The binder covers a largely helical surface of a metal-binding protein from Natrialbaceae. Leucine, isoleucine and other hydrophobic side chains from two helical stretches make up much of this surface, with charged residues alongside them.

Target sequence: MRRDELINLHALLREIRGAMADRGDVHPEAFAAYDHQRTRPMHVHRAKRDHKRAVRLLLWGIVRSITVETEVPAPRQ

The binder is a nanobody (VHH) with the starting sequence: QVQLVETGGGLVQAGGSLRLSCAASGRTFSSYFMAWFRQAPGTEREFVALITSGGGTLYADSVKGRFVISRDNDKNMAYLQMNSLKSEDTAIYYCGAFILTSSGGSGGRVVYYYWGQGTQVTVSS

Predicted complex (target, then binder):
């Protein structure tokens, strides 16, 4: 993935997180690791690897937030 | 509304290959950010691969160089080609779709996300 595409993905995932948070869908502490690192989409001069790590941490938080609500859908019994 | 169905799972020997397919129903598949996740027994679900609507890809470090994600927008399909499989790749694999839309004049965004019921991949040594 090109650097500019990765930065755009980083920004998109922040938008997704924001929309999830507005609906109360964010799992507590799911984004703590992302919040501790300092790379944000606007930091266009930071290394591609820093944006890639930030993207992976956002994906982790998103998946955890969805998984908590839909973790292995319980059979309706 | 979108439904996702994964196929192609099964039993395979270590070093082997499988191709997973994700069939999506509904409109505007080409606008979806598509991803694969997996969950092994006793673990949390983890990210495997994603492909953007524009075709950009990203992989988890554990699968990079071995797995290839692709999409066919004409057929509403996403694929995960899995090569050089290892026993640690044993998991249920889930396809996911994410859509970020604009709501009306407020400028807000609404996220829709969907995932399938999963397909089992078992890698024997």
């Amino acid at each position: 993935m090109r650097r500019d595409e990765l930065i755009n993905l980083h920004a998109l995932l922040r938008e997704i997180r924001g929309a999830m948070a507005d609906r109360g869908d964010v799992h507590p502490e799911a984004f703590a690791a992302y919040d501790h690192q300092r790379t944000r989409p606007m930091h266009v001069h930071r290394a591609k690897r820093d944006h890639k790590r930030a993207v992976r941490l956002l994906l982790w938080g998103i998946v955890r937030s969805i998984t908590v609500e839909t973790e292995v859908p319980a059979p309706r019994q | 509304q979108v439904q996702l169905v994964e196929t192609g799972g099964g039993l395979v020997q270590a070093g082997g290959s499988l191709r997973l397919s994700c069939a999506a129903s509904g409109r505007t598949f080409s606008s979806y950010f598509m991803a694969w996740f997996r969950q092994a027994p006793g673990t949390e679900r983890e990210f495997v691969a994603l492909i953007t609507s524009g075709g950009g890809t990203l992989y988890a470090d554990s699968v990079k160089g071995r797995f290839v994600i692709s999409r066919d927008n004409d057929k509403n399909m996403a694929y995960l080609q899995m090569n050089s499989l290892k026993s640690e790749d044993t998991a249920i694999y889930y396809c996911g779709a994410f859509i970020l839309t604009s709501s009306g004049g407020s400028g807000g965004r609404v996220v829709y996300y969907y995932w399938g019921q999963g397909t089992q991949v078992t890698v024997s040594s």

Residues are numbered sequentially along each chain, without an antibody numbering scheme. All structures and effects on binding described here are computed, and none is measured.

At the start, the binder's CDR3 loop lies against target residues Leu12, Glu15, Ile16, Ala19, Arg23, Asp25 and Ile66. CDR1 meets target Leu13, CDR2 reaches the area around target Leu9, Arg56 and Leu59, and the framework covers the target helix from Leu59 to Thr67. Each candidate is made from the best design so far, called the working design, and is compared with it.

## Candidate 1: Y59R

With Y59R in CDR2, predicted binding is essentially unchanged, and the change is not kept. Binder Tyr59 forms a backbone hydrogen bond to target Arg56, and arginine preserves it. A bond made through the main chain can plausibly survive a very different side chain.

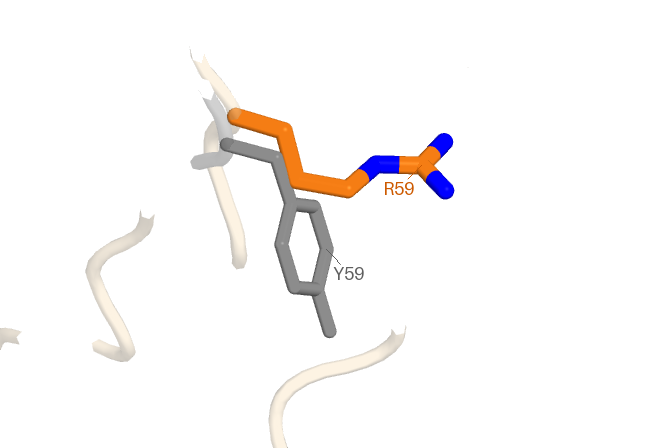
Close-up of Y59R, with the old side chain in gray and the new one in orange; target residues, blue in other close-ups, are too distant to be drawn. Dashes in these pictures mark polar contacts in a single prediction; the description keeps to bonds found in a majority of the models.

## Candidate 2: L50W/Y113V

The L50W/Y113V candidate ranks far lower and is set aside. In the working design, Leu50 of CDR2 rests against target Leu9 and Leu59, while Tyr113 of CDR3 hydrogen-bonds to target Asp25 and contacts Ile66. The altered binder cannot be placed reliably, so its contacts are unknown. Tryptophan may be too bulky, and valine cannot replace the tyrosine's hydrogen bond, but the two effects are not separated.

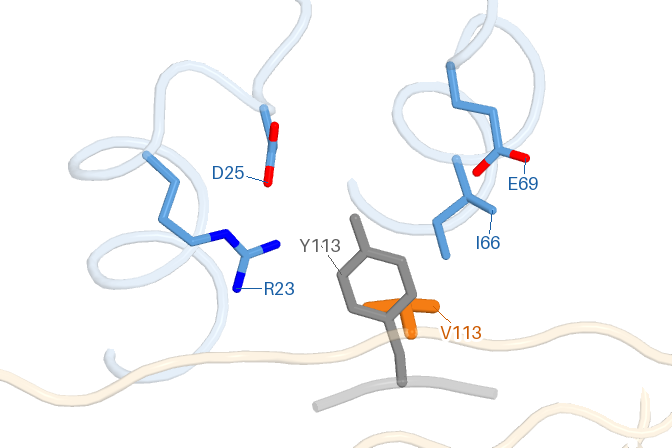
The Y113V change with target Arg23, Asp25, Ile66 and Glu69.

## Candidate 3: F98L/Y113D

F98L/Y113D, both in CDR3, is predicted to weaken binding and is not adopted. Binder residue 98 moves from target Ile66 to Ile16, and Asp113 trades the tyrosine's contacts with target Asp25 and Ile66 for a salt bridge to Arg23. The binder also moves, separating its Phe33 from target Leu13 and its Leu100 from target Glu15, and bringing its Lys64 near the like-charged target Arg56. The new salt bridge apparently does not cover these costs.

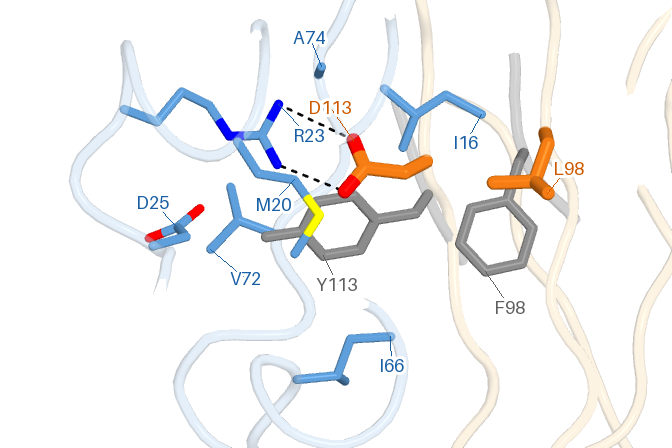
F98L and Y113D among target residues including Ile16, Arg23, Asp25 and Ile66.

## Candidate 4: Y59I/Y113Q

Y59I/Y113Q is expected to give a weaker binder, so the working design stands. No dependable binding geometry emerges, leaving the fate of the hydrogen bonds to target Arg56 and Asp25 unknown. Since binder position 59 has already tolerated arginine, the loss of the Tyr113 ring is the likelier cause, though it is not isolated here.

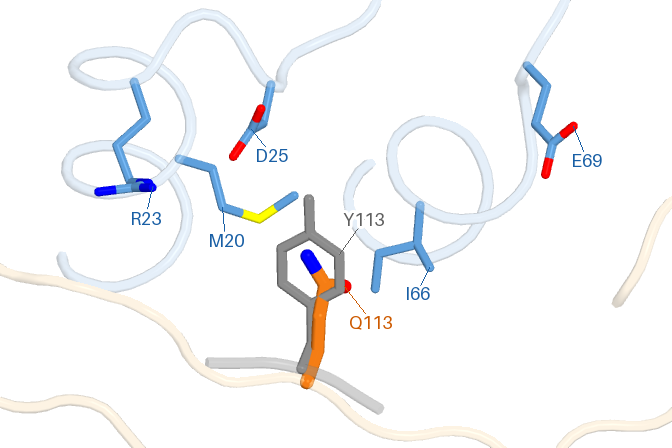
Y113Q shown with target Met20, Arg23, Asp25, Ile66 and Glu69.

## Candidate 5: Y59L

Y59L ranks about level with the working design and is not retained. Like tyrosine and arginine, leucine at this CDR2 position keeps the backbone hydrogen bond to target Arg56, again suggesting that the side chain matters little.

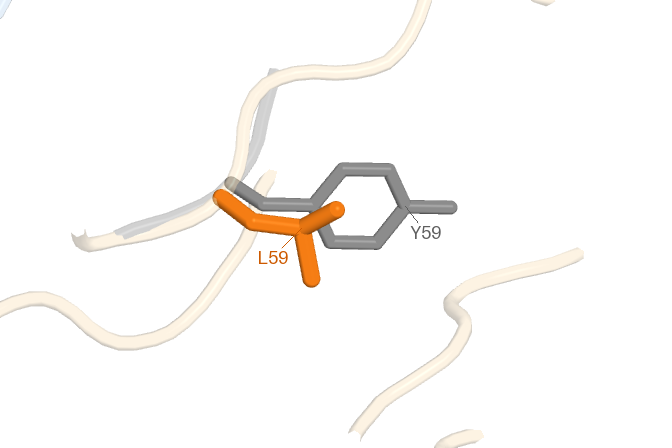
The Y59L change, with no target residue near enough to be drawn.

## Candidate 6: T57V

T57V in CDR2 makes no appreciable difference to predicted binding and is left out. Valine has much the same shape as threonine, with a methyl in place of the hydroxyl. Both only graze target Met1, so the added hydrophobicity probably has little to act on.

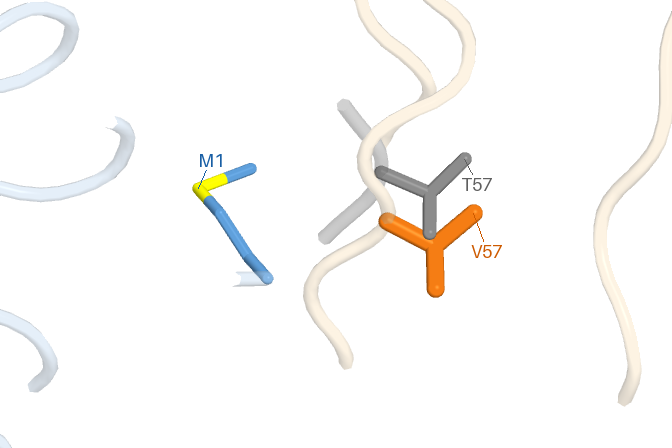
T57V beside target Met1.

## Candidate 7: L100Y

L100Y in CDR3 is predicted to strengthen binding and enters the working design. Leucine contacts target Leu12, Glu15 and Ile16, whereas tyrosine keeps only Leu12 and Glu15, so the local contacts do not explain the gain. It may come from adjustments nearby: binder Tyr113 leaves target Ile66 to lie against Met20 and Arg23, while binder Phe37 picks up Ile66.

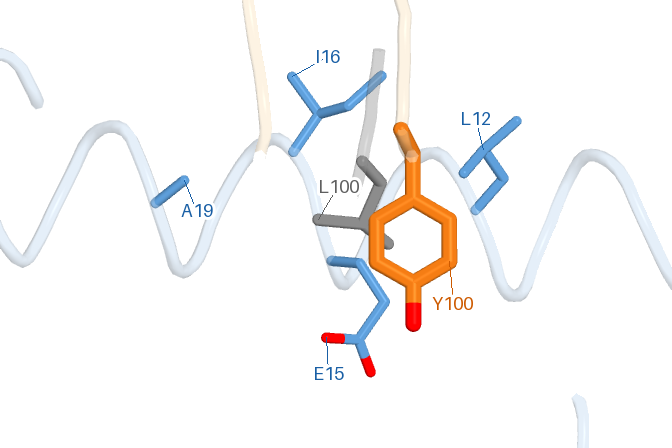
L100Y with target Leu12, Glu15, Ile16 and Ala19.

## Candidate 8: Y113T

With Y113T, the nanobody is far less likely to bind, by the model, and tyrosine stays. Binder Tyr113 lies against target Met20 and Arg23 and hydrogen-bonds to Arg23 and Asp25. Threonine makes only glancing contact with target Ile16, Arg23 and Ile66. Although it also carries a hydroxyl, it appears too short to fill the site or reach those polar partners.

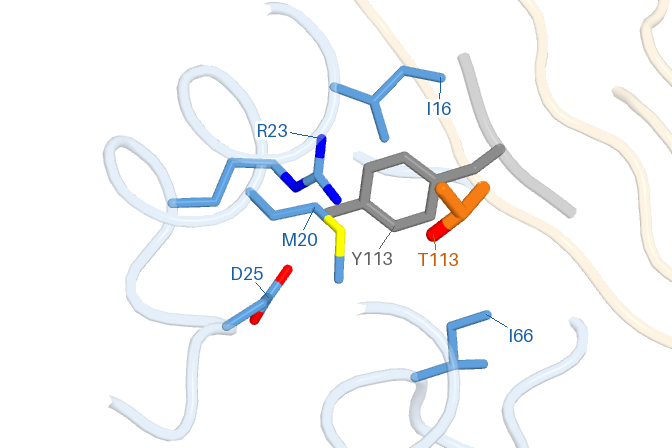
Y113T with target Ile16, Met20, Arg23, Asp25 and Ile66.

## Candidate 9: Y100L/Y114L

Y100L/Y114L in CDR3 leaves predicted binding about the same, and neither change is kept. The restored Leu100 touches target Leu12 and Glu15, as tyrosine does. Binder Leu114 just reaches target Val72, whereas Tyr114 has no lasting contact. Undoing L100Y might be expected to cost something. Y114L could be compensating, but its faint contact is weak evidence.

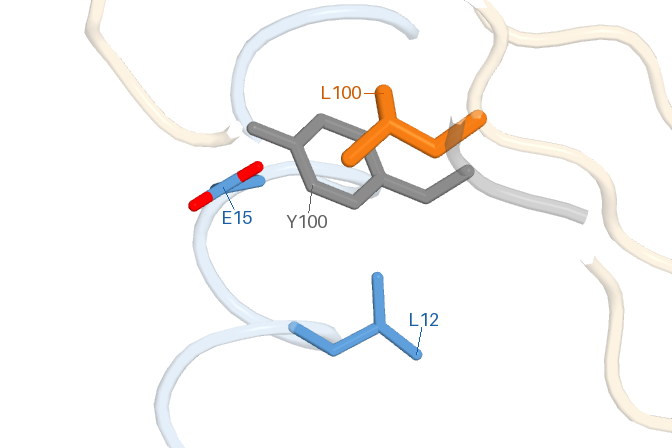
The Y100L change next to target Leu12 and Glu15.

## Candidate 10: Y113W

Y113W reduces predicted binding and is discarded. Tryptophan still lies against target Met20 and Arg23 and adds Ile66, but the hydrogen bonds to Arg23 and Asp25 disappear. The binder settles differently, and its Phe37 loses target Ile66. An aromatic ring alone therefore seems insufficient at a site that offers both hydrophobic and polar partners.

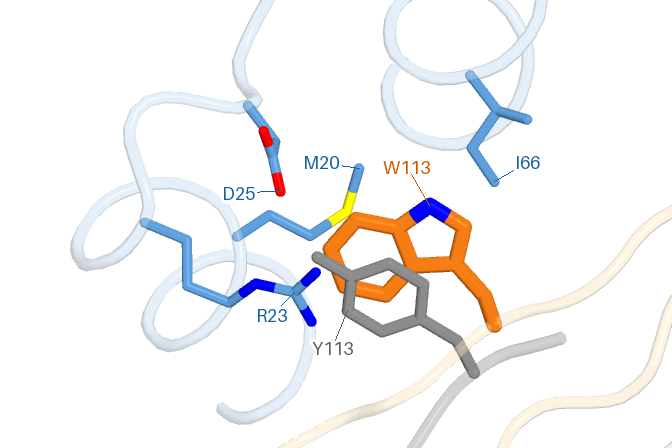
Y113W with target Met20, Arg23, Asp25 and Ile66.

## Candidate 11: Y112F

Y112F in CDR3 ranks higher and is carried forward alongside L100Y. Binder Tyr112 has no persistent contact with the target, whereas phenylalanine rests against Gln77, the last residue of the target chain. Removing the hydroxyl may let the ring sit more comfortably, although a contact with a chain end is an uncertain explanation.

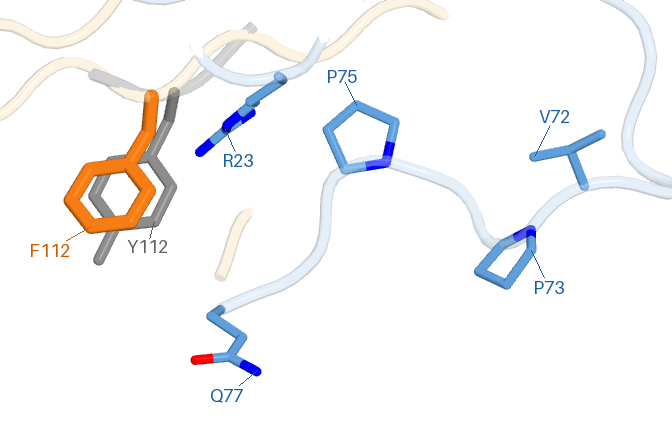
Y112F with target Arg23, Val72, Pro73, Pro75 and Gln77.

## Candidate 12: F112Q

After F112Q, predicted binding is about unchanged, and the working design keeps Phe112. Glutamine gives up the contact with target Gln77. The binder also repositions, with its Phe33 losing target Leu13 and Ile16 and its Val111 losing target Ala19. These losses do not account for the level outcome, which suggests that the Gln77 contact is dispensable.

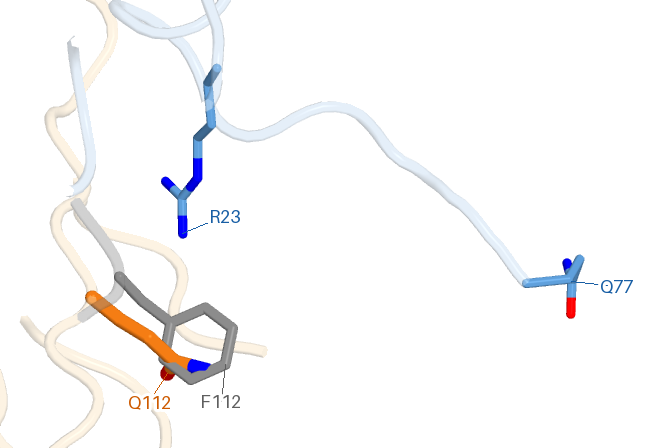
F112Q shown with target Arg23 and Gln77.

## Candidate 13: G56I/F98L

The G56I/F98L candidate is expected to be a stronger binder and becomes the working design. In CDR2, Gly56 scarcely reaches target Met1, while isoleucine supplies a hydrophobic side chain that meets both Met1 and Leu9. In CDR3, the smaller Leu98 keeps the contact with target Ile16 and releases Ile62.

The binder reseats itself, so that its Phe33, Phe37 and Phe47 gain target Leu59, Thr67 and Trp60, respectively. Its Phe37 and Arg45 leave target Val63, and its Glu44 loses a salt bridge to target Arg64. Covering more hydrophobic surface is a plausible source of the gain, but neither change can be credited alone.

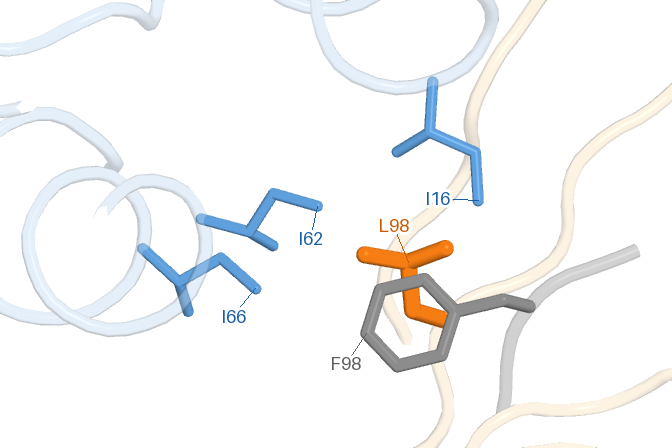
The F98L change with target Ile16, Ile62 and Ile66.

## Candidate 14: V111I

V111I in CDR3 ranks about the same and is not taken up. Both residues contact target Ala19 and Met20 and form a backbone hydrogen bond to Arg23, and the larger isoleucine also reaches Ile16. Binder Tyr100 gains a hydrogen bond to target Glu15, but binder Phe33 loses target Leu59 and binder Thr57 loses its backbone bond to target Arg56. The gains and losses may cancel.

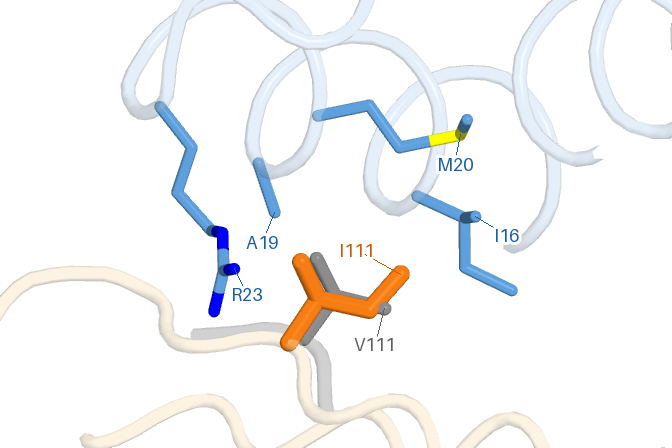
V111I with target Ile16, Ala19, Met20 and Arg23.

## Candidate 15: I56G/Y100L

I56G/Y100L restores two starting residues and greatly reduces predicted binding, so Ile56 and Tyr100 stay. Glycine loses target Leu9 and only skims Met1. Tyr100 by now spans target Leu12, Glu15, Ile16 and Ala19, of which leucine retains just Leu12. As the binder moves, its framework regains contacts with target Val63 and Arg64, but its Phe33 parts from target Leu13, Ile16 and Leu59. The larger side chains may jointly hold the loops on the hydrophobic surface, though their separate shares are unknown.

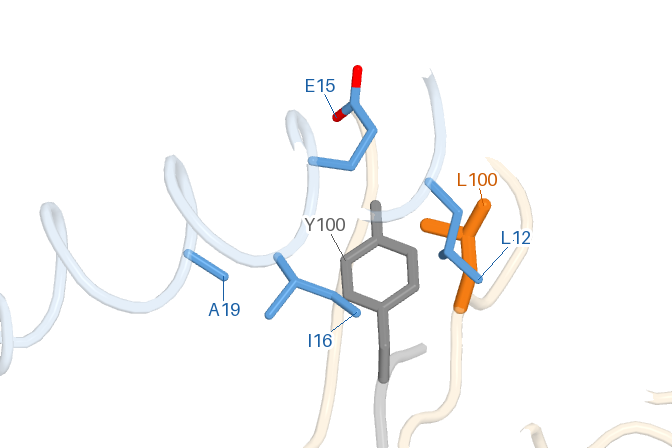
The Y100L change with target Leu12, Glu15, Ile16 and Ala19.

## Candidate 16: L98I

With L98I, the nanobody is about as likely to bind, by the model, and leucine is retained. The side chain's contact switches from target Ile16 to Ile66. Exchanging one hydrophobic neighbor for another at the same side-chain size appears to be an even trade.

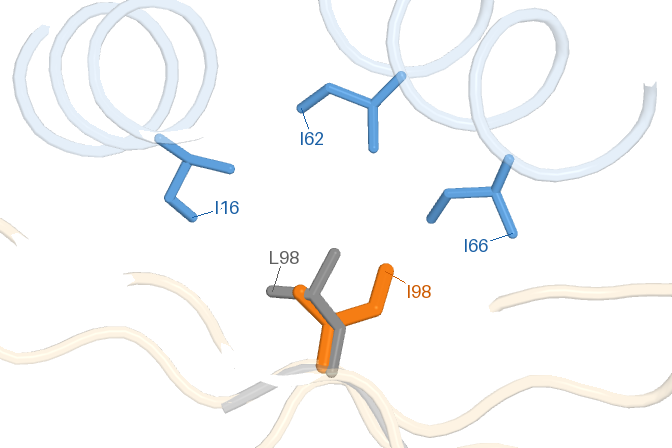
L98I among target Ile16, Ile62 and Ile66.

## Candidate 17: L98Y

L98Y is expected to give a much weaker binder and is dropped. Tyrosine keeps target Ile16 and adds Ile62, yet binder Phe37 loses target Thr67 and binder Thr52 loses target Leu9. Phenylalanine touches the same isoleucines in an earlier working design, so the penalty may come from placing a hydroxyl among nonpolar groups, from extra bulk in the reseated interface, or from both.

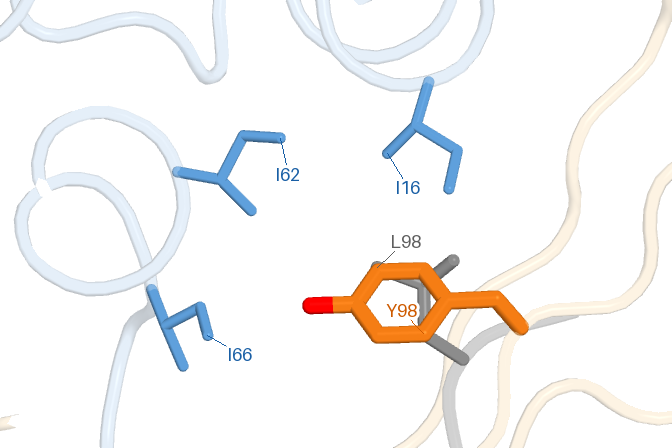
L98Y among target Ile16, Ile62 and Ile66.

## Candidate 18: Y100F

Y100F has little effect on predicted binding, and tyrosine remains in place. Phenylalanine covers the same target residues, Leu12, Glu15, Ile16 and Ala19. This suggests that the ring does the work at binder position 100 and that the hydroxyl is optional.

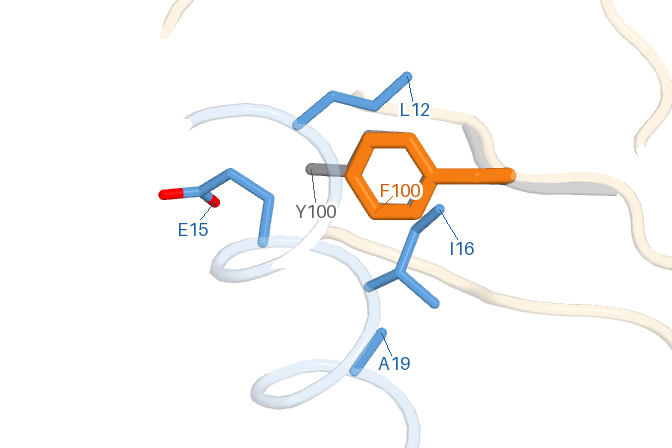
Y100F with target Leu12, Glu15, Ile16 and Ala19.

## Candidate 19: Y59S

Y59S ranks on a par with the working design and is not kept. In the current arrangement, tyrosine and serine alike only brush target Trp60. Binder Arg45 and Tyr94 gain contacts with target Glu71 and Val72, respectively, while binder Thr57 loses its backbone hydrogen bond to target Arg56. Even a small polar side chain thus seems acceptable at position 59.

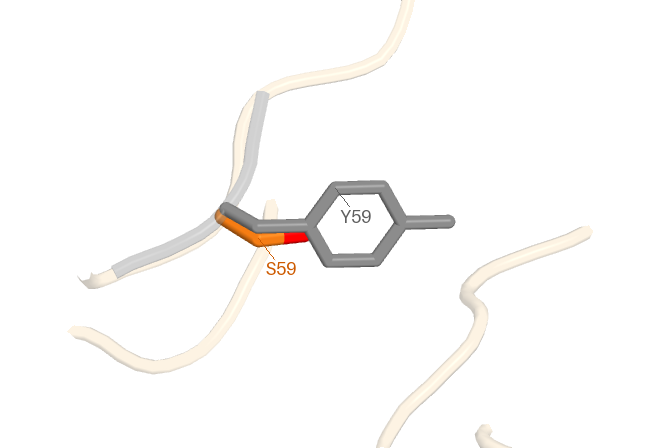
The Y59S change, with no target residue close enough to appear.

## The resulting design

The best design overall is candidate 13, which differs from the start by G56I/F98L/L100Y/Y112F. It ranks far higher than the starting nanobody, and its interface is predicted with confidence.

Final sequence: QVQLVETGGGLVQAGGSLRLSCAASGRTFSSYFMAWFRQAPGTEREFVALITSGGITLYADSVKGRFVISRDNDKNMAYLQMNSLKSEDTAIYYCGALIYTSSGGSGGRVVFYYWGQGTQVTVSS

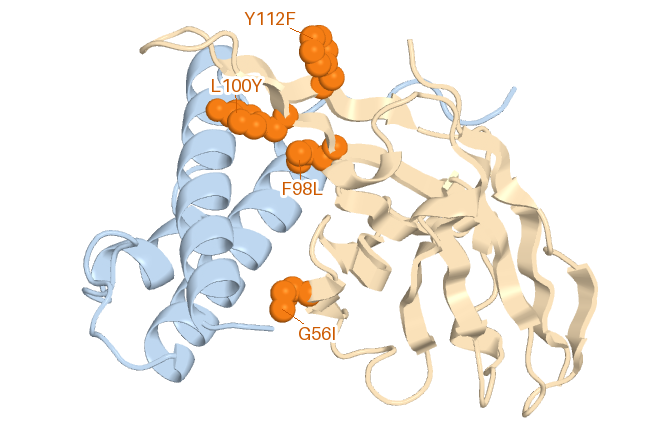
The whole final complex, with the target in pale blue, the binder in pale orange and the side chains that differ from the start as orange spheres.

The predictions favor a binder that covers the target's hydrophobic helical face and satisfies the polar residues at its edge. The clearest preference is for tyrosine at binder position 113, whose ring lies against target Met20, Arg23 and Ile66 while it hydrogen-bonds to Asp25. Position 100 favors an aromatic ring, tyrosine or phenylalanine, across the target helix from Leu12 to Ala19. Isoleucine at 56, against target Met1 and Leu9, is favored in combination with a medium-sized aliphatic residue, leucine or isoleucine, at 98. Valine or isoleucine serves at 111, beside target Ala19 and Met20.

Binder Phe33, Phe37, Phe47, Leu58 and Trp115 extend the modelled interface, and Arg109 forms salt bridges with target Glu15 and Asp22, but no alternatives to them are tested. Binder positions 57 and 59 tolerate the single changes tried, and at 112 phenylalanine ranks above tyrosine and about level with glutamine. The predictions argue against replacing Tyr113, even with tryptophan, against putting tyrosine at 98, and against shrinking positions 56 and 100 together.